# Mutating a nanobody against the phosphatase SixA

The target is the phosphohistidine phosphatase SixA from Gammaproteobacteria.

Target sequence: MLKTLWIMRHGLAESEFDTDFNRALSAVGKSQAADVAEQLIKTEVELPDNMLVSPFRRTQETAQIVHQSLAIDKPFETEDLLVHFADPHLLGDFLLAAKFEKLIVVSHMPIVARLCQYLSPDCEIYGFQTAQVVKIEFDKNGVGKVNHSYLPRV

Starting nanobody: QVQLQESGGGLVQAGGSLRLSCAVSGSIFYVINMGWYRQAPGKQREFVASILRRGIAEYRDSVKGRFTISRDNAKNTVYLQMNSLKPEDTAVYYCNAQVQLPGSTEPYTDYWGQGTQVTVSS

Here is the predicted structure of the unmutated complex.
Amino acid sequence: MLKTLWIMRHGLAESEFDTDFNRALSAVGKSQAADVAEQLIKTEVELPDNMLVSPFRRTQETAQIVHQSLAIDKPFETEDLLVHFADPHLLGDFLLAAKFEKLIVVSHMPIVARLCQYLSPDCEIYGFQTAQVVKIEFDKNGVGKVNHSYLPRV
Amino acid sequence: QVQLQESGGGLVQAGGSLRLSCAVSGSIFYVINMGWYRQAPGKQREFVASILRRGIAEYRDSVKGRFTISRDNAKNTVYLQMNSLKPEDTAVYYCNAQVQLPGSTEPYTDYWGQGTQVTVSS
């Protein structure tokens, strides 16, 4: 049963690209991801033990940095439901029904904000900055409550 | 080793149709994104279409409405149905797969087919 979900937006991406799918994470975006991961290490009592990532290059590269920094044992997995305009209700229901307990997901605006609003009835998160992480804790009925938010300081 | 096998190219008159296919084989965890690029003589390779595992597709504007991409995840095979073909569609068509290898936390690896010629006569 899902106990804690960390929802992360990818770091700042390069402005130049051939296709949006392959648009890379910028040097600033890499620094943002490393910084937020360090904040998680310093602040969280328990760290994520599983990671799901959108297929886009910038989310994959953000995830690589965070996964390495958090020393997560299991390889991260790609999940198409994490793309920009996937159905946030379908995504939320999938995450709650899966066997994860301490999960971090790496995704995009707008779905990250819509997922927060779906999982947490009192959520006042309407947007994410690049590399921002929002922490949601769930009760026994699967009702989420936003607990904390991490913003990049670089 | 990961290999891509393309088929279905050929010569067709303008207004005609062709269906390309490409199968991905080898040691893979799964294929994240599959798609098609094309290269006409003297031009740079250009994106045509791609499709994610759950069926989310993207198309180059000039082929949207005429071309349809699909995939069979069980066979790791991608298809491109090309309708209403124009002489401007004449090119070598390359299959591309973005593959996650077993045990990897690296960003995915690109693999390319050898290409199949599509020729549209006026």
């Amino acid at each position: 049963m899902l106990k804690t979900l960390w929802i992360m937006r990818h770091g700042l991406a390069e402005s130049e690209f051939d296709t949006d799918f392959n648009r890379a994470l910028s040097a600033v975006g890499k620094s943002q991801a490393a910084d937020v991961a360090e904040q998680l290490i310093k602040t969280e009592v328990e760290l994520p033990d599983n990671m799901l990532v959108s297929p886009f290059r910038r989310t994959q590269e953000t995830a690589q940095i965070v996964h390495q920094s958090l020393a997560i044992d299991k390889p991260f997995e790609t999940e198409d439901l994490l793309v920009h305009f996937a159905d946030p209700h379908l995504l939320g229901d999938f995450l709650l029904a899966a066997k994860f307990e301490k999960l971090i997901v790496v995704s995009h605006m707008p779905i990250v904000a819509r997922l927060c609003q779906y999982l947490s009835p009192d959520c006042e998160i309407y947007g994410f900055q690049t590399a921002q992480v929002v922490k949601i804790e769930f009760d026994k009925n699967g009702v989420g409550k936003v607990n904390h938010s991490y913003l990049p300081r670089v | 080793q990961v290999q891509l096998q393309e088929s279905g190219g050929g010569l067709v008159q303008a207004g005609g149709s062709l269906r390309l296919s490409c199968a991905v084989s080898g040691s893979i965890f799964y294929v994240i994104n599959m798609g098609w690029y094309r290269q006409a003589p003297g031009k740079q390779r250009e994106f045509v279409a791609s499709i994610l595992r759950r069926g989310i597709a993207e198309y180059r504007d000039s082929v949207k409405g005429r071309f349809t991409i699909s995939r069979d995840n069980a066979k790791n095979t991608v298809y491109l149905q090309m309708n209403s073909l124009k002489p401007e569609d004449t090119a070598v068509y390359y299959c591309n797969a973005q593959v996650q290898l077993p045990g990897s936390t690296e960003p995915y690896t690109d693999y390319w087919g050898q290409g199949t010629q599509v020729t549209v006569s006026s």

All structures and binding outcomes here are computational predictions, and none has been measured.

## CDR3 and the surface around target F21

The first design changes I to L at position 32 in CDR1 and Y to D at position 108 in CDR3, numbering sequentially along the chain. The modelled interaction gets much weaker. In the parent, I32 rests against target P55 and T78, and Y108 against target F21, R57 and Q60. The mutant cannot be placed reliably. A carboxylate beside the F21 ring may be costly, but either mutation could be responsible, and both are dropped.

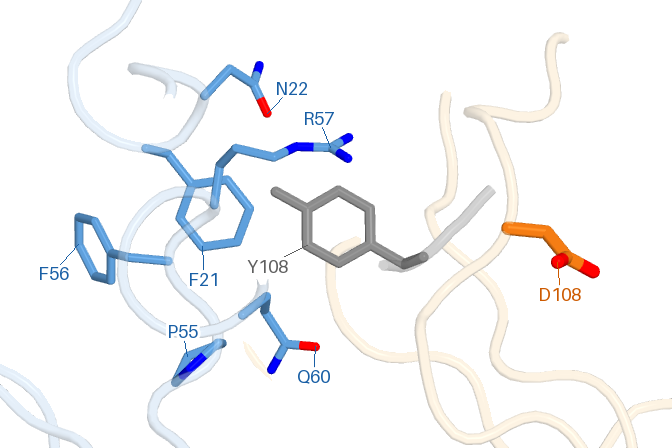
Y to D at position 108, laid onto the parent's pose, with the old side chain gray, the new one orange and target residues including F21, R57 and Q60 blue. In every panel, a dashed line is a polar contact in that particular model; the text follows the consensus of the predictions, so the two can differ.

Changing Y to G at position 108 and D to A at position 110, both in CDR3, makes the modelled interaction stronger. The tyrosine's packing and D110's glancing contact with target R57 disappear, and both new residues merely graze target N22. However, the nanobody shifts: its I32 reaches target F21, framework Y37 replaces F47 against target T19, and framework R45 forms a salt bridge with target D18. The gain probably comes from this reseating. This design becomes the parent.

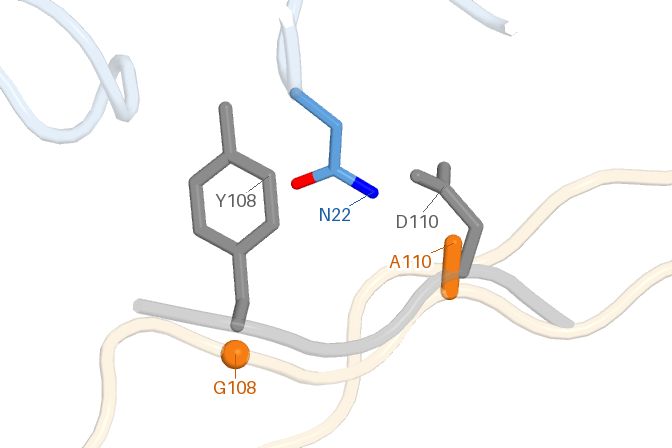
Y to G at position 108 and D to A at position 110 near target N22, with the old binder laid onto the new pose.

## CDR2 and the surface around target D80

With I to T at position 56 in CDR2 and Q to E at position 98 in CDR3, the modelled interaction becomes far weaker. The parent's I56 lies against target D80, L81 and F85, and its Q98 against target F21. No dependable pose emerges. Both mutations put more polar groups against hydrophobic side chains, a plausible reason, and neither is kept.

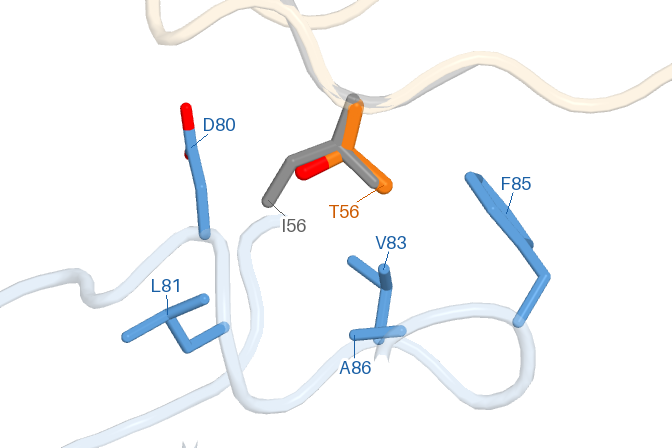
I to T at position 56, laid onto the parent's pose near target D80, L81 and F85.

Next come N to M at position 33 in CDR1 and R to M at position 54 in CDR2, and the modelled interaction weakens sharply. Binder N33 had touched target F21, while R54 made a salt bridge to target E79 and a backbone hydrogen bond to D80. Methionine cannot keep that charge pair and may be too long at position 33, though the mutant's placement is too uncertain to tell. The parent stays.

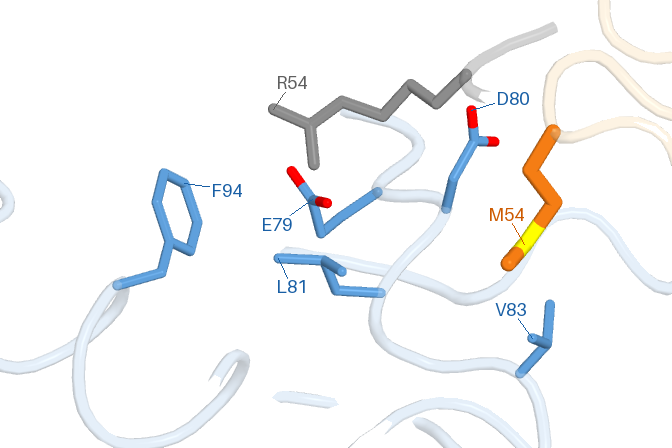
R to M at position 54, near target E79, D80 and L81.

Pairing I to L at position 32 with L to F at position 52 in CDR2 leaves the modelled interaction much weaker. In the parent, I32 meets target F21, and L52 fits among target F21, P55, D80 and V83. The mutant has no trustworthy pose and is set aside. A phenyl ring may overfill that space, but L32 has now appeared in two weakened designs and could share the blame.

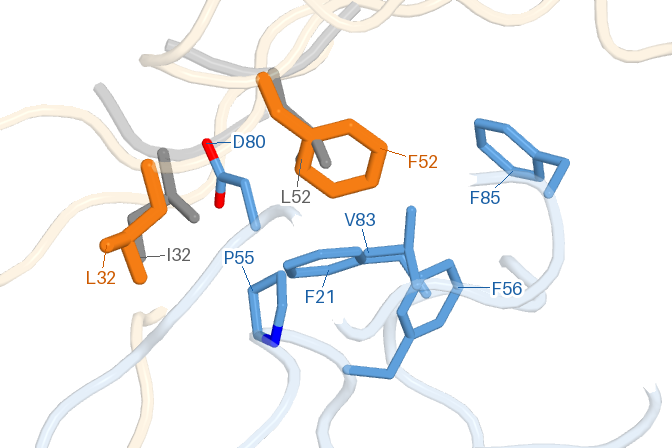
L to F at position 52 and I to L at position 32, with target F21, P55, D80 and V83.

## The loop margins and the edge by target R57

When F goes to S at position 29 in CDR1 and Q to K at position 100 in CDR3, the modelled interaction strengthens. Neither position holds a steady contact with the target before or after, so direct contacts do not explain it. Elsewhere, binder E106 gains a salt bridge to target R57, perhaps because the loops settle differently. Both mutations are carried forward.

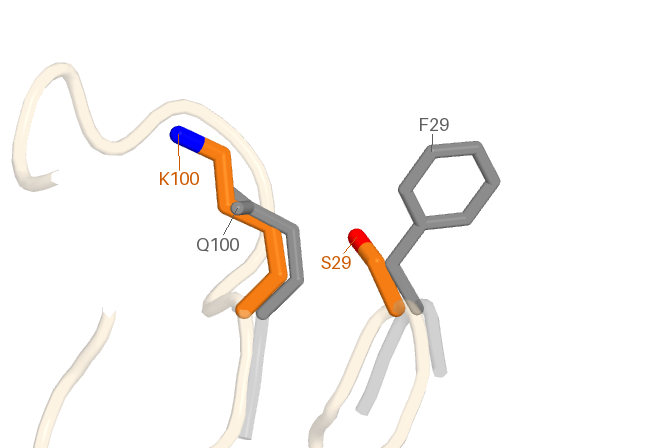
F to S at position 29 and Q to K at position 100, with no target residue near enough to draw.

A design with A to D at position 57 in CDR2 and P to D at position 107 in CDR3 has a far weaker modelled interaction. The parent's A57 only brushes target F85, and its P107 leans on target Q60. The mutant finds no convincing pose and is discarded. Losing proline may loosen CDR3, and a charge beside F85 may also be unwelcome.

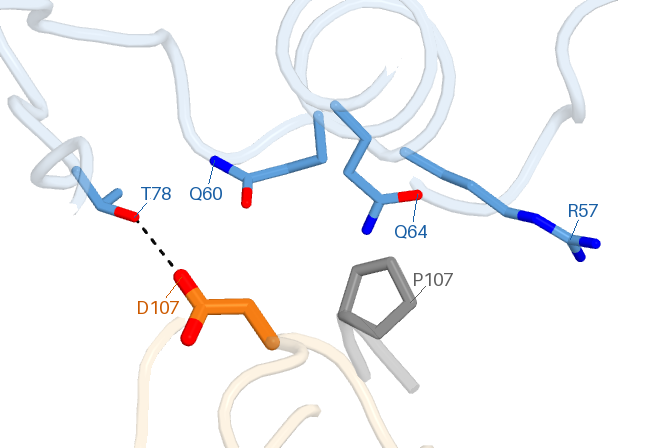
P to D at position 107, near target R57, Q60 and Q64.

Mutating Q to L at position 98 and G to Y at position 108 greatly weakens the modelled interaction. In the parent, Q98 sits against target F21 and hydrogen bonds to N22, while the G108 backbone bonds to target R57. Leucine's side chain cannot make the N22 bond, which may matter, but there is no reliable pose to inspect. The parent is retained.

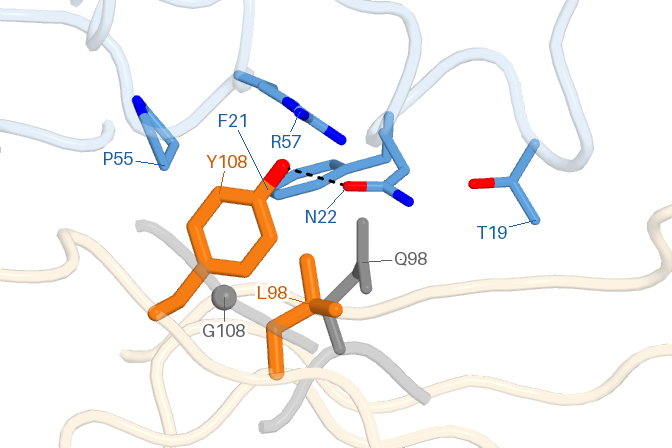
G to Y at position 108 and Q to L at position 98, with target F21, N22 and R57.

After P to L at position 107 and G to A at position 108, the modelled interaction is weaker. Leucine actually reaches further than proline, touching target E61 and Q64 as well as Q60. But A108 loses the backbone bond to target R57, binder Q98 loses its bond to target N22, and binder L52 leaves target F21. The extra packing apparently fails to repay these losses, and neither mutation is kept.

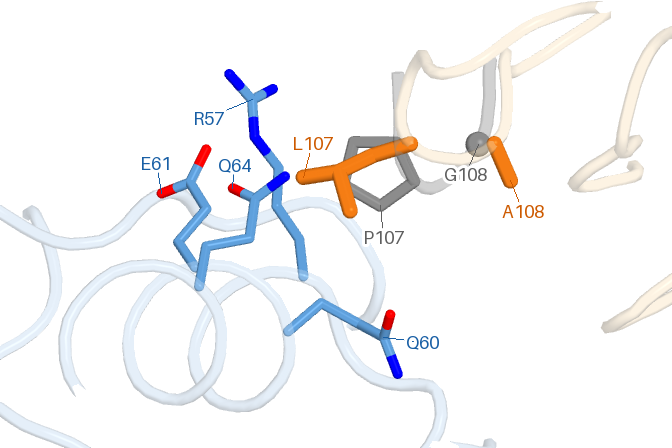
P to L at position 107 and G to A at position 108, beside target R57, Q60, E61 and Q64.

## The loops facing target F21, N22 and D80

The next design takes R to H at position 54 and E to L at position 58, both in CDR2, and the modelled interaction is much weaker. Binder R54 had paired with target E79 and bonded through its backbone to D80, while E58 lay against target F85. A mostly neutral histidine would replace that salt bridge poorly, but without a credible pose the cause stays open. The parent stands.

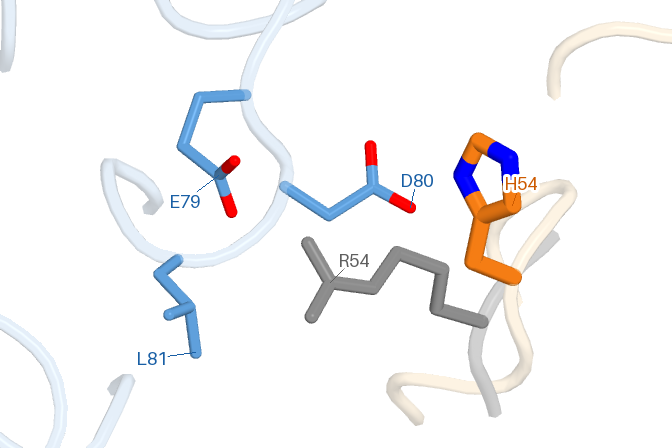
R to H at position 54, near target E79, D80 and L81.

Combining N to R at position 33 with L to Y at position 52 weakens the modelled interaction severely. Both parent residues touch target F21, and L52 also meets target P55, D80 and V83. The mutant cannot be docked with confidence and is dropped. As with the earlier methionine and phenylalanine at these positions, the replacements are larger, which suggests there is little spare room.

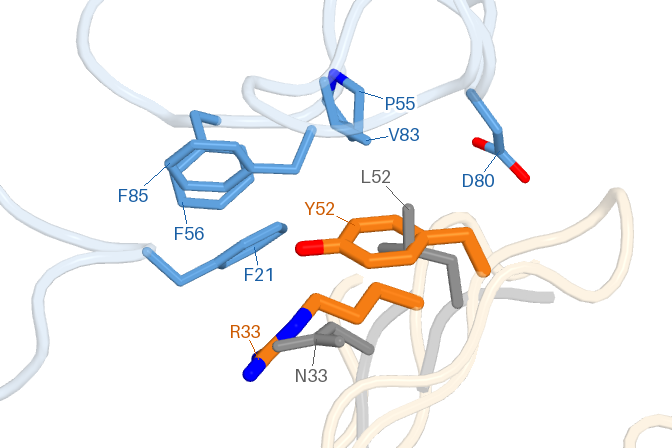
L to Y at position 52 and N to R at position 33, with target F21, P55, D80 and V83.

With Q to F at position 98 and G to Y at position 108, the modelled interaction is essentially unchanged. F98 covers target T19, F21 and N22 but lacks glutamine's hydrogen bond. Y108 packs against target F21 and R57 and bonds to their backbones. Binder R53 gains a backbone bond to target D80, while L52 loses target F21 and framework W112 loses target D18. Gains and losses seem to cancel, and the parent stays. This design differs from the much weaker L98 and Y108 design only at position 98, so alongside that tyrosine, phenylalanine is favored over leucine.

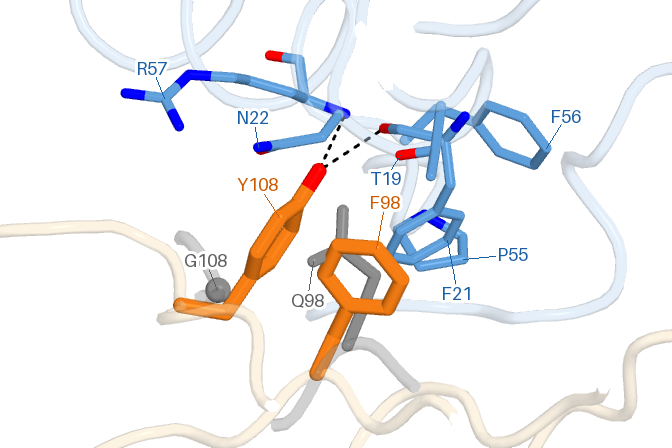
G to Y at position 108 and Q to F at position 98, with target T19, F21, N22 and R57.

Changing E to S at position 106 in CDR3 and G to Q at position 108 gives a far weaker modelled interaction. Q108 packs against target F21 and R57 and bonds to N22 and the R57 backbone, and binder R53 gains a bond to target D80. Yet S106 gives up the R57 salt bridge, binder Q98 loses its N22 bond, and binder I56 and E58 both leave target F85. The established contacts appear to be worth more than the new ones, and the design is dropped.

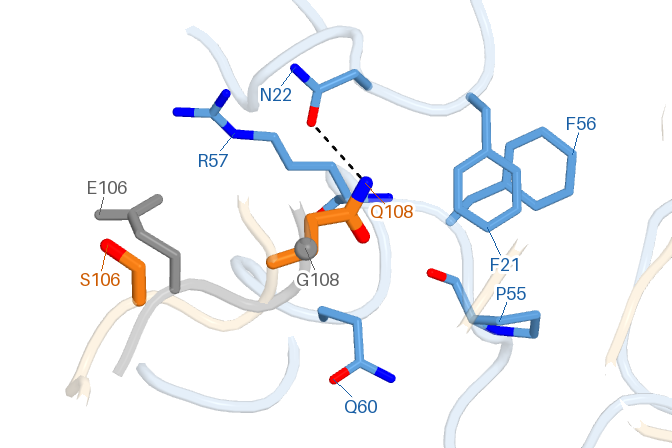
G to Q at position 108 and E to S at position 106, with target F21, N22, R57 and Q60.

Taking R to S at position 54 and Q to N at position 98 makes the modelled interaction stronger. S54 forfeits the salt bridge to target E79 but keeps the backbone bond to D80, adding a side-chain hydrogen bond and packing there. N98 preserves the contact with target F21 and the bond to N22, although binder L52 slips off F21. Shorter polar side chains may bond at less cost in flexibility, but the two contributions cannot be separated. This design becomes the parent.

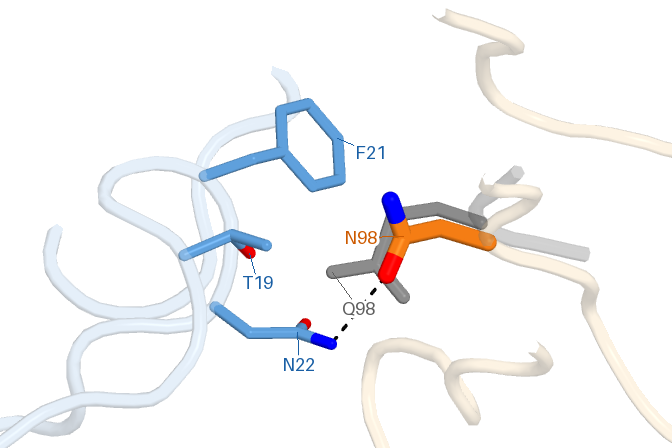
Q to N at position 98, beside target T19, F21 and N22.

From there, S to T at position 54 and N to F at position 98 make the modelled interaction much weaker. The parent's S54 bonds to target D80, and its N98 touches target F21 and bonds to N22. The mutant has no reliable pose and is not kept. Threonine's methyl group may crowd D80, and phenylalanine cannot supply the N22 bond. F98 was tolerated alongside Y108, so any penalty it carries probably depends on its surroundings.

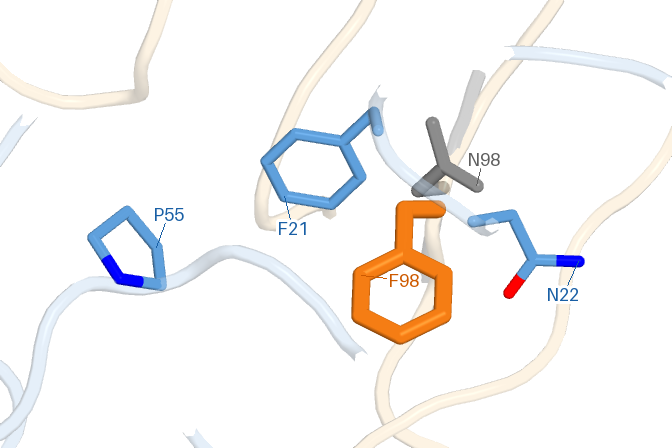
N to F at position 98, near target F21, N22 and P55.

## The interface as a whole

The best design carries S29, S54, N98, K100, G108 and A110. Its modelled interaction is far stronger than the starting nanobody's, and its interface is confidently predicted.

Final nanobody: QVQLQESGGGLVQAGGSLRLSCAVSGSISYVINMGWYRQAPGKQREFVASILRSGIAEYRDSVKGRFTISRDNAKNTVYLQMNSLKPEDTAVYYCNANVKLPGSTEPGTAYWGQGTQVTVSS

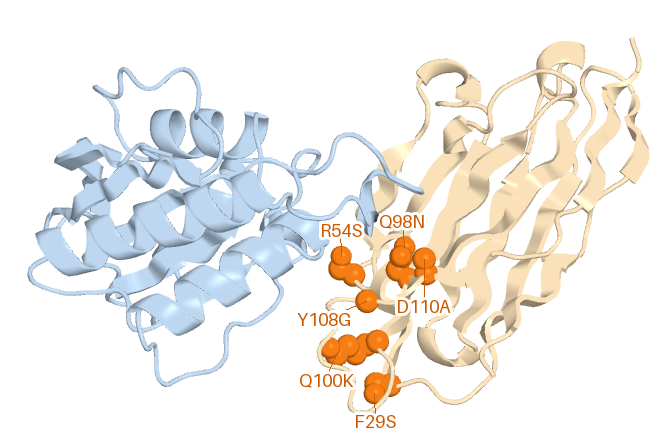
The final complex, with the target pale blue, the binder pale orange and side chains that differ from the start as orange spheres.

The predictions favor a binder that surrounds target F21 with modest side chains: I32, N33 and N98, whose amide also bonds to target N22. In CDR2, they favor aliphatic L52 against target P55 and V83, a small hydrogen-bonding S54 at target D80, and I56 and E58 against target F85. In CDR3, they favor acidic E106 paired with target R57, P107 against target Q60, and glycine at position 108. The framework contributes too, with aromatic Y37 and W112 on target T19 and basic R45 paired with target D18.

They disfavor designs with extra bulk at positions 33 and 52, new acidic groups beside target F21 or F85, or added CDR3 packing that costs the E106 salt bridge or the G108 backbone bond. Because every mutation came with a partner, these preferences for single positions remain inferences.